Mutating a nanobody against Mytilus barrier-to-autointegration factor

The target is barrier-to-autointegration factor from Mytilus, with the sequence: MATPSAKHATFASRSIKGVGVGDVPGIGDKSKERLSKEKITKAQQLLGHFLILDMDKEKFKDFLQKFGMNEKQQTDAFNAVNDWAEQHL

The starting nanobody, numbered sequentially along its chain, is: EVQLVESGGGLVQPGGSLRLSCAASGFTISDSITAWFRQAPGKEREFVAESYTESLSTYGASVVGRFTMSRDDSKNTVYLQMNSLRAEDTAVYYCAAILYEEDVPIKLYWGQGTLVTVSS

Folding the sequences together gives this model.
């Protein structure tokens, strides 16, 4: 992807506090429902998982795959969460 | 000062059980994500378990069904109950916590670790 989407740019540029998990790029309604079944409803929780997995791209994508996310969705979510971490951490 | 102090490690036979404790100070564990990791000699650090809420925990594939994470908010302490231990569970076990601040960087803290040896 040569240019980030508006959703990505918005997510990466702002505070993660209170942000719903569905506002993370790559996470649509079906993924949101599956994550909710495991009580993952906030973007902070997803970021926490990312950090706990040592910011590792493949481990994070494998984690997301458990919630039915395809390759593109996994990549979009990783890029957004990683970008947020680089700008704010 | 934020600190995490693990205890409860030791020598145990295969099939045995241990309970690890991680005492937190300088923050409230109910406001954080807490997790357990382990590192065996010559291996990379491995995720063991994490907790998001009082009732929600996630486990690594190698320990699911055998390990249970819990916490006691009144003692500001997290626990890892380890059952049906195997030689492969031999490692230094680390407690970790992620703290969130108001619209600022998330910070990851580590304990010093406690050694668990599973050997006959």
């Amino acid at each position: 992807m040569a240019t980030p989407s508006a959703k990505h740019a918005t997510f990466a540029s702002r505070s993660i506090k209170g942000v719903g998990v569905g506002d993370v790029p790559g996470i649509g309604d079906k993924s949101k429902e599956r994550l909710s079944k495991e009580k993952i409803t906030k973007a902070q929780q997803l970021l926490g998982h990312f950090l706990i997995l040592d910011m590792d791209k493949e481990k994070f994508k494998d984690f997301l795959q458990k919630f039915g996310m395809n390759e593109k969705q996994q990549t979009d979510a990783f890029n957004a969460v990683n970008d947020w971490a680089e700008q704010h951490l | 000062e934020v600190q995490l102090v693990e205890s409860g490690g030791g020598l145990v036979q295969p099939g045995g059980s241990l309970r690890l404790s991680c005492a937190a100070s300088g923050f409230t564990i109910s406001d954080s994500i807490t997790a357990w990791f382990r590192q065996a000699p010559g291996k990379e650090r491995e995720f063991v378990a994490e907790s998001y809420t009082e009732s929600l925990s996630t486990y690594g594939a190698s320990v699911v069904g055998r390990f249970t994470m819990s916490r006691d908010d009144s003692k500001n302490t997290v626990y890892l109950q380890m059952n049906s231990l195997r030689a492969e569970d031999t490692a230094v076990y680390y407690c970790a916590a992620i703290l969130y601040e108001e619209d600022v960087p998330i910070k990851l803290y580590w304990g010093q670790g406690t050694l668990v040896t599973v050997s006959s």

Every structure here, and every verdict on whether binding rises, falls or holds, is computed rather than measured.

After the E50K/D103L mutations, does predicted binding go down? Yes, it drops below the starting design, which remains the baseline. The binder's Glu50, in CDR2, hydrogen-bonds to target His49, while Asp103 in CDR3 only grazes target Lys17. The variant has no reliable pose. Lysine cannot accept a hydrogen bond as glutamate can, which may matter, but the two mutations are not separated.

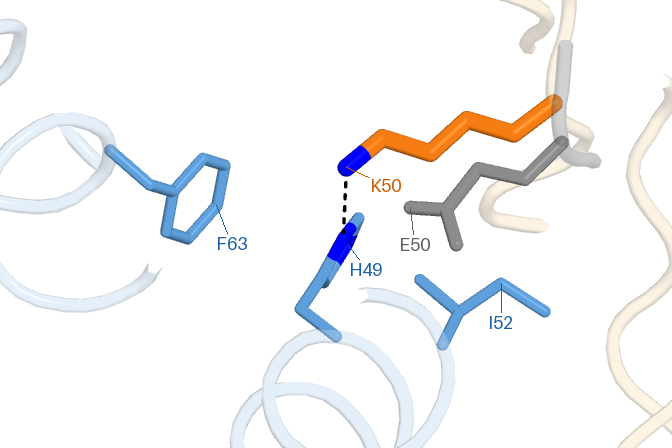
E50K near target His49, Ile52 and Phe63, with the old side chain gray, the new one orange and target residues blue. Throughout, dashed lines are the polar contacts of just the one model drawn; the text goes by what most predictions agree on, which may be fewer bonds.

Would A35K/Y52M be expected to raise or lower binding relative to the baseline? Lower it, most likely. The binder's Ala35, in CDR1, rests against target Ile52, and its CDR2 Tyr52 lies on target Ile40 and His49. No convincing complex emerges for the variant. A long, charged lysine seems ill suited to a small hydrophobic contact, though losing the aromatic ring could also contribute.

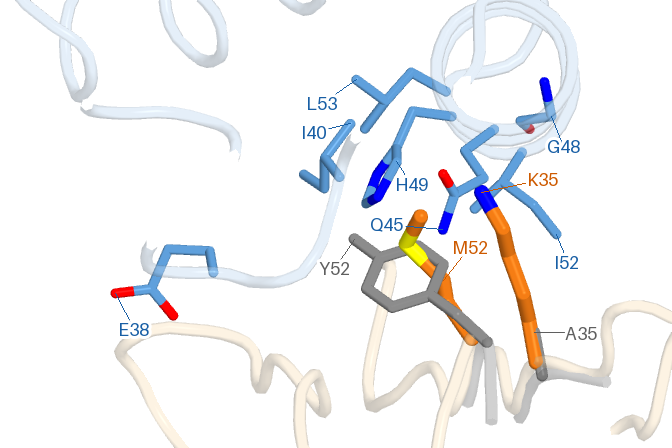
A35K/Y52M laid onto the earlier pose, near target Ile40, His49 and Ile52.

Is Y52L/E102Y worth adopting? It is optional, since predicted binding seems unaffected, and the baseline stays. Leucine at binder position 52 keeps target His49 and trades Ile40 for Phe63. In CDR3, Glu102 only brushes target Lys17, whereas Tyr102 makes a backbone hydrogen bond with target Gln44. The framework's Arg45 loses its salt bridge to target Asp54, so gains and losses may cancel.

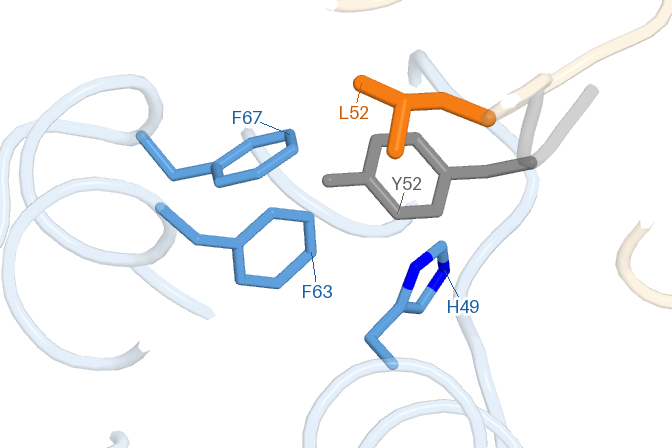
Y52L near target His49, Phe63 and Phe67, with the old binder laid onto the new pose.

In predicted binding, is A35V/Y52F an improvement or a regression? A regression, so it is set aside. The variant cannot be placed with confidence. Valine adds branching where the binder's Ala35 meets target Ile52, and phenylalanine removes the hydroxyl from the ring lying on target Ile40 and His49. Crowding at position 35 would fit both this result and the lysine variant, but it remains an inference.

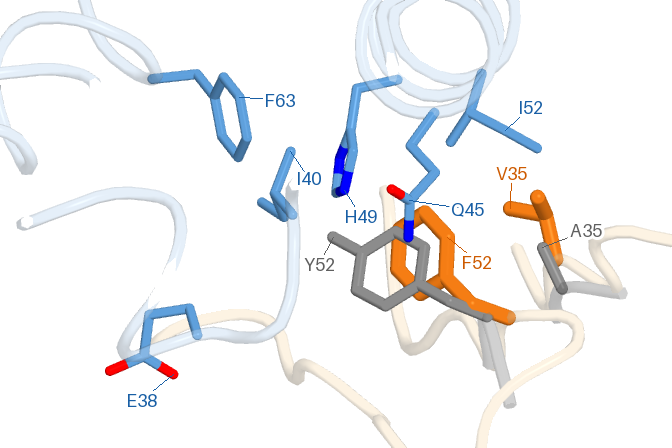
A35V/Y52F laid onto the earlier pose, near target Ile40, His49 and Ile52.

Does E50L/D103K hurt the binder? Yes, it is predicted to weaken binding, and the baseline stands. The pose again becomes uncertain. Leucine cannot reproduce the hydrogen bond from binder Glu50 to target His49, and Lys103 puts a positive charge where aspartate sat near target Lys17. Both replacements of Glu50 remove a hydrogen-bond acceptor, though each comes with a mutation at 103.

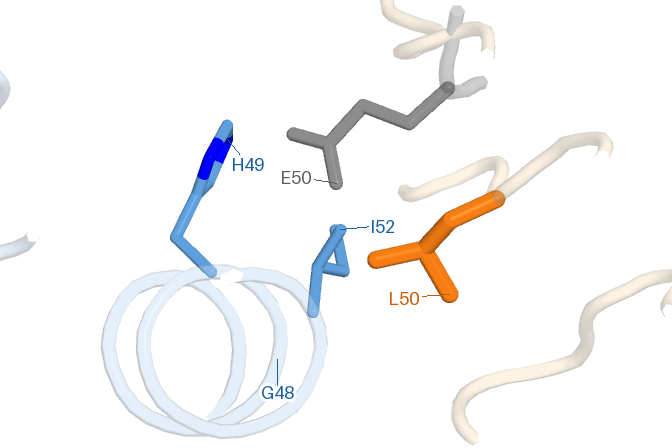
E50L beside target Gly48, His49 and Ile52.

With Y52F/L56F, does modelled binding fall? No, it rises, and this becomes the baseline. The binder's Phe52 retains target Ile40 and His49 and adds Lys39. Also in CDR2, Leu56 touches target Glu38, while Phe56 extends to the helical residues Phe63 and Phe67 as well. A ring plausibly suits that aromatic patch better than leucine. Neither mutation is isolated, but Phe52 is tolerated here, which shifts suspicion for the earlier A35V/Y52F result toward valine.

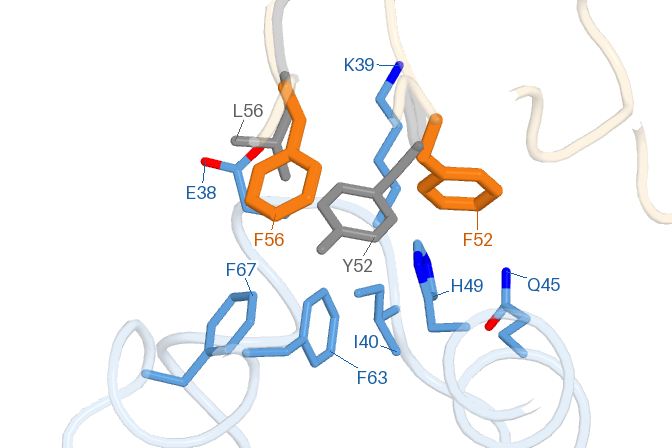
Y52F/L56F near target Glu38, Lys39, Ile40, His49, Phe63 and Phe67, with the old binder laid onto the new pose.

Should Y100S/E101L be expected to raise or lower binding? Neither; it would likely leave binding unchanged, and it is not kept. In CDR3, Tyr100 lies against target Gln44 and Gln45 and hydrogen-bonds to the Gln45 backbone, but serine holds no lasting contact. Leu101, replacing a glutamate that skims Gln44, covers both glutamines and makes a backbone hydrogen bond with Gln44. Binder Glu102 also gains a salt bridge to target Lys42. The neighbors appear to compensate for the missing ring.

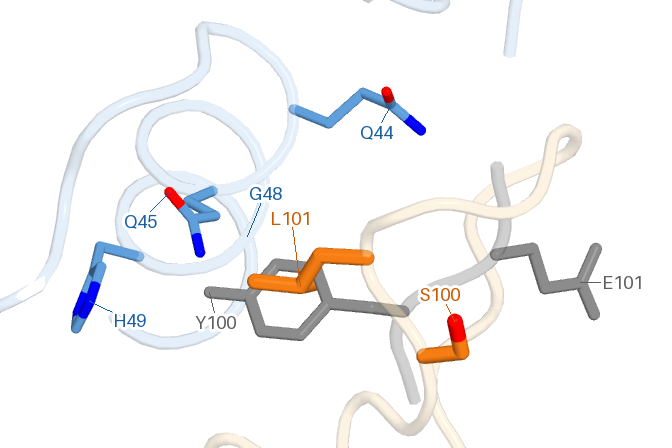
Y100S/E101L beside target Gln44, Gln45, Gly48 and His49.

Should F56V/A96V be carried forward? No, it seems to undermine predicted binding. The binder's Phe56 spans target Glu38, Phe63 and Phe67, while Ala96 in CDR3 hardly reaches target Ile52. The variant yields no dependable pose. Valine is probably too short to cover the aromatic patch, although added bulk at 96 could share the blame.

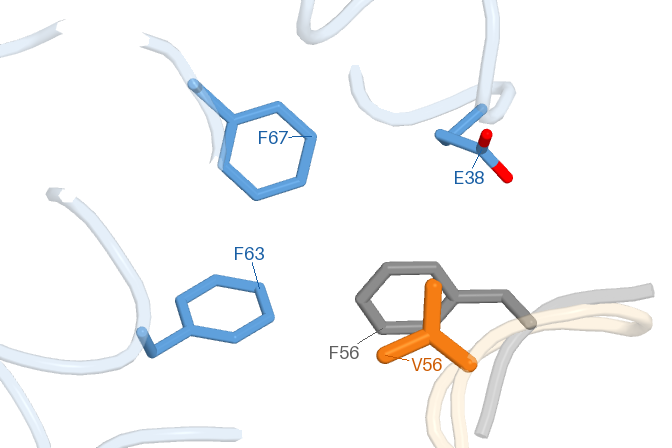
F56V beside target Glu38, Phe63 and Phe67.

Is A96S/D103N a predicted improvement or a regression? A regression, leaving the baseline in place. Serine at binder position 96 gives up alanine's faint touch on target Ile52. Asp103 rests against target Lys17 in this baseline, and neutral asparagine only grazes it, perhaps through lost charge attraction. Framework Phe47 shifts from target Lys59 to Ile52, and binder Tyr100 gains a hydrogen bond to the target's Gln44 backbone. These mixed changes do not clearly explain the decline.

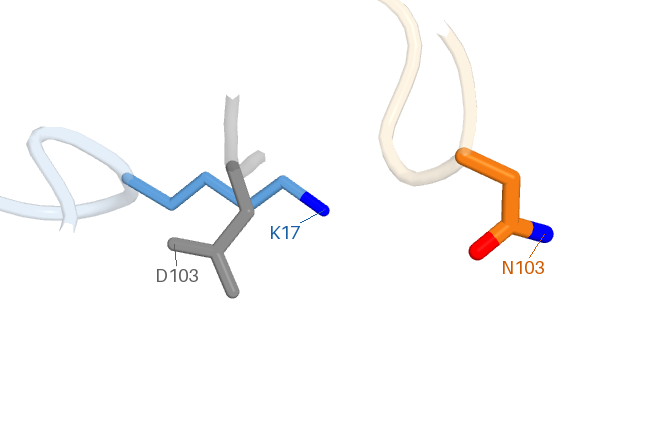
D103N near target Lys17, with the old binder laid onto the new pose.

Does I98L harm binding? No, the prediction is essentially unchanged, and isoleucine stays. Either side chain at this CDR3 position sits on Gly48, Leu51 and Ile52 of a target helix, though binder Phe47 loses target Lys59 in the variant. This hydrophobic surface seems to accept either branching pattern at the same size.

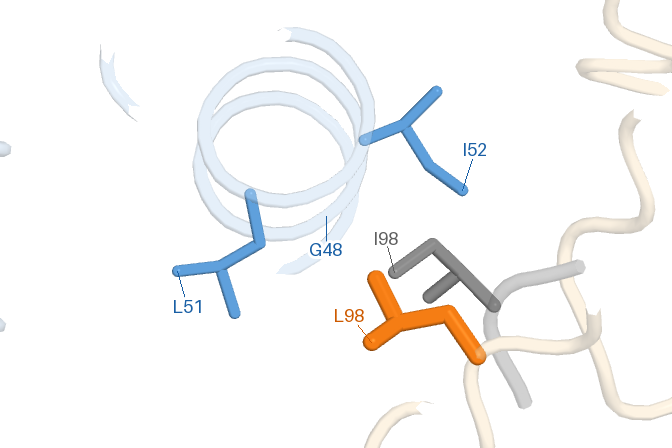
I98L against target Gly48, Leu51 and Ile52.

After I33F/T53G, is predicted binding weaker? Yes, and the pair is dropped. The binder's Ile33, in CDR1, fits against target Gly48, His49 and Ile52, while Thr53 in CDR2 touches target Lys39. No trustworthy pose remains. Phenylalanine may be too bulky against the helix, and glycine removes a side chain and may loosen the loop; either could be responsible.

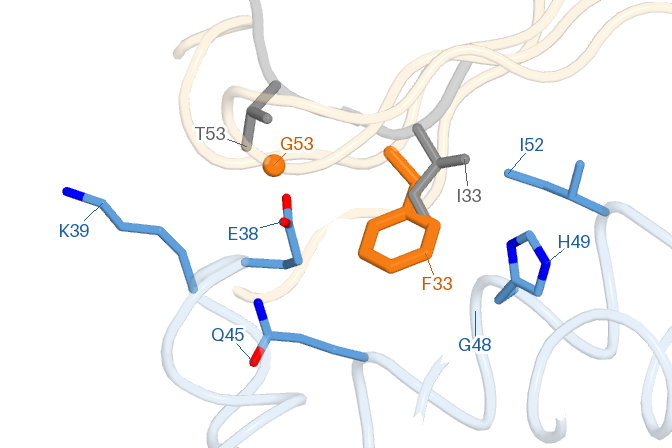
I33F/T53G near target Lys39, Gly48, His49 and Ile52.

Would T34M/E102D be expected to strengthen or weaken binding? Probably neither, so the baseline holds. Binder position 34, in CDR1, has no sustained target contact as threonine or methionine. Shortening Glu102 to aspartate reduces its salt bridge with target Lys17 to a glancing touch. Binder Thr53 gains target Glu38, while Phe47 loses target Lys59. The salt bridge appears dispensable in this setting.

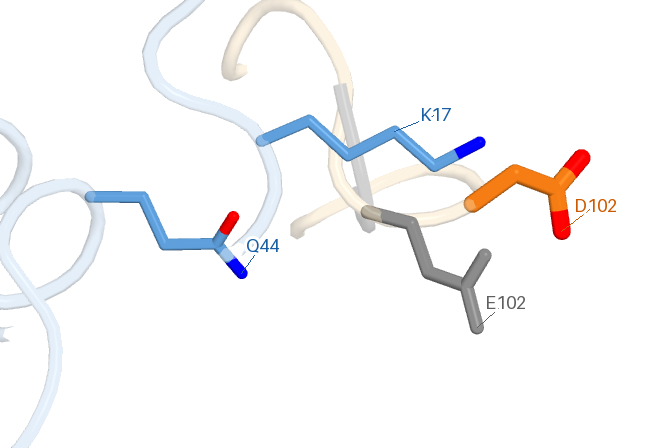
E102D near target Lys17 and Gln44.

Does T53S/D103V merit a place in the design? It is optional, with predicted binding about level, and is left out. Serine at binder position 53 only skims target Glu38 and Lys39, where threonine rests on Lys39. Val103 abandons aspartate's contact with target Lys17. Binder Phe52 swaps target Lys39 for Phe63, and Phe47 loses target Lys59. The result suggests that an acid at 103 is not essential.

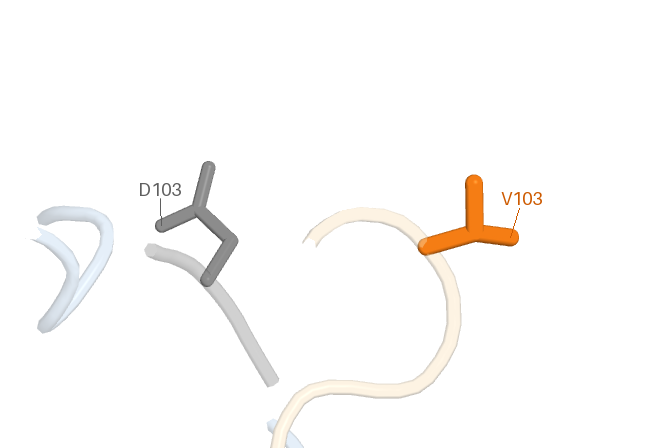
D103V with the old binder laid onto the new pose and no target residue close enough to draw.

Is Y100T/P105I an advance or a setback in modelled binding? An advance, and it becomes the baseline. Binder Thr100 stays against target Gln45 and makes a backbone hydrogen bond with Gln44, replacing tyrosine's bond to the Gln45 backbone. In the same loop, Pro105 grazes target Leu89, while Ile105 shows no stable contact. Binder Thr53 gains target Glu38. The contacts do not readily explain the gain; removing proline may let CDR3 settle differently.

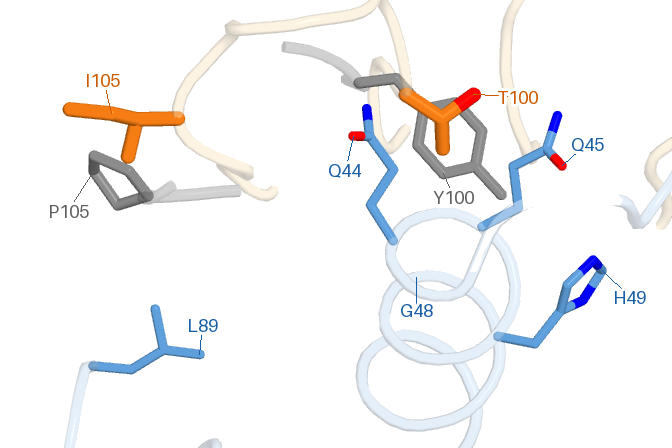
Y100T/P105I near target Gln44, Gln45 and Leu89.

Does T100F hurt binding? No, it is predicted to help, and it joins the baseline. Binder Phe100 gives up threonine's backbone hydrogen bond but lies across target Gln44, Gln45 and Gly48. Glycine has no side chain, so it plausibly leaves room for a flat ring against the helix. This mutation comes alone and earns the credit, even as binder Phe47 loses target Lys59 and Ile98 loses target Leu51. It is not compared directly with tyrosine.

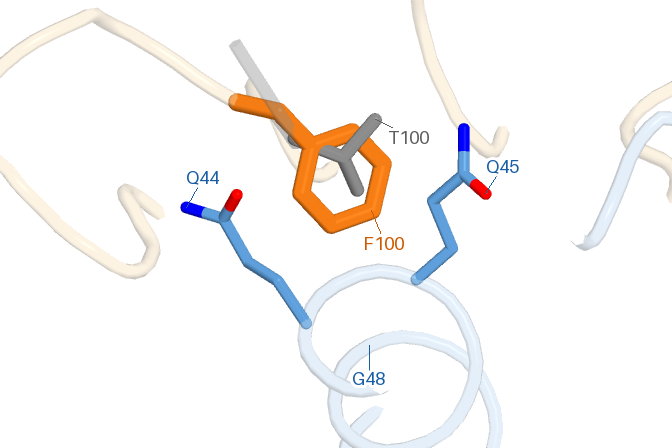
T100F against target Gln44, Gln45 and Gly48.

Once T34M/E101A is made, does computed binding decline? No, it stays level, and the baseline is retained. Binder position 34 again makes no lasting contact, and Ala101 brushes target Gln44 as lightly as glutamate does. Binder Ile105 picks up side-on contact with Gln44. Neither mutated side chain appears to do much at the interface.

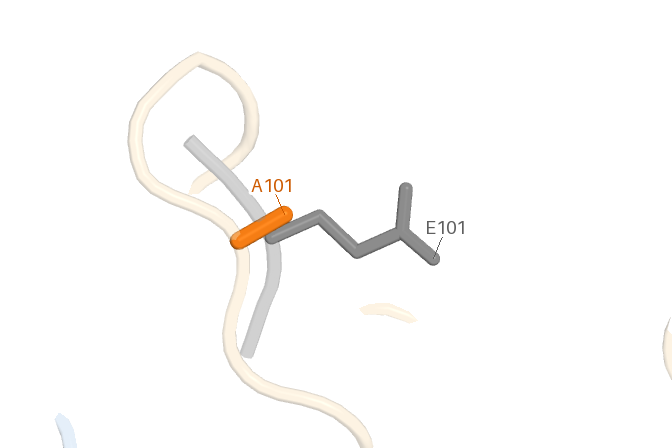
E101A, with no target residue close enough to draw.

Is T53R/I105L likely to raise or lower binding? Lower it, by prediction, so it is not adopted. In this baseline, binder Thr53 hydrogen-bonds to target Glu38 and touches Lys39; arginine keeps only Lys39, bringing like charges together. Binder Ile105 now nestles against target Ile16 and Trp84 and makes a backbone hydrogen bond with Gln44, whereas leucine merely grazes Gln44. Binder Phe56 also trades target Lys66 for His49. Both mutated sites lose contacts, so either may account for the decline.

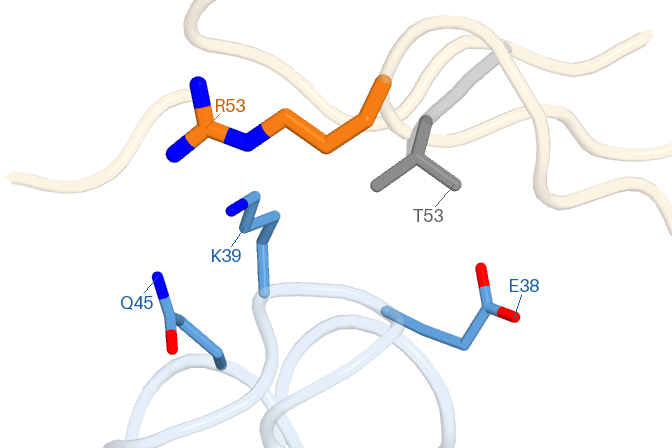
T53R near target Glu38, Lys39 and Gln45.

Should T34M/T58N be taken up? Yes, it seems to boost predicted binding and becomes the baseline. In CDR2, Thr58 hardly reaches target Phe63 and Lys66, while Asn58 settles against Lys66, a reasonable neighbor for a polar amide. Binder Phe47 regains target Lys59, and Glu50 adds close packing with target His49. Met34 still has no steady contact and appears in two level variants, so Asn58 is the likelier contributor, though it is never tested alone.

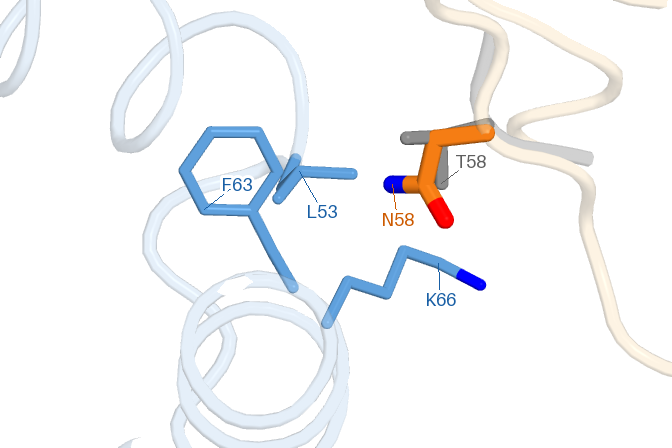
T58N near target Leu53, Phe63 and Lys66.

The best design overall carries T34M/Y52F/L56F/T58N/Y100F/P105I. It is predicted to bind far better than the start, with a confidently modelled interface, and its sequence is: EVQLVESGGGLVQPGGSLRLSCAASGFTISDSIMAWFRQAPGKEREFVAESFTESFSNYGASVVGRFTMSRDDSKNTVYLQMNSLRAEDTAVYYCAAILFEEDVIIKLYWGQGTLVTVSS

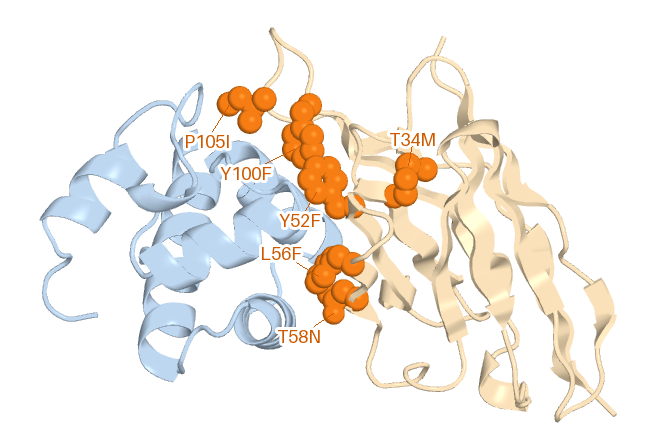
The final complex, with the target pale blue, the binder pale orange and side chains that differ from the start as orange spheres.

What does this target want from a binder? The predictions favor hydrophobic cover for its helix around Gly48, Leu51 and Ile52, supplied by binder Ile33, Ala35, Phe37, Ile98 and Ile106, with Phe47 on target Leu53 and Lys59. Position 98 accepts leucine too. They also favor aromatic rings at binder position 52 against target Ile40 and His49, although leucine is tolerated there; at 56 against target Phe63 and Phe67; and at 100 over target Gln44, Gln45 and Gly48. Binder Ile105 adds a branched hydrophobic contact with target Ile16 and Trp84.

The favored polar partners are binder Glu50 for target His49, the small hydroxyl-bearing Thr53 and Ser55 for target Glu38, and Asn58 for target Lys66. Binder positions 34, 101 and 102 look permissive. The predictions argue against enlarging binder positions 33 or 35, replacing Glu50 or Ala96, shrinking Phe56, placing glycine or arginine at 53, or exchanging Ile105 for leucine. Each of those cautions comes from paired mutations, so the individual blame is uncertain.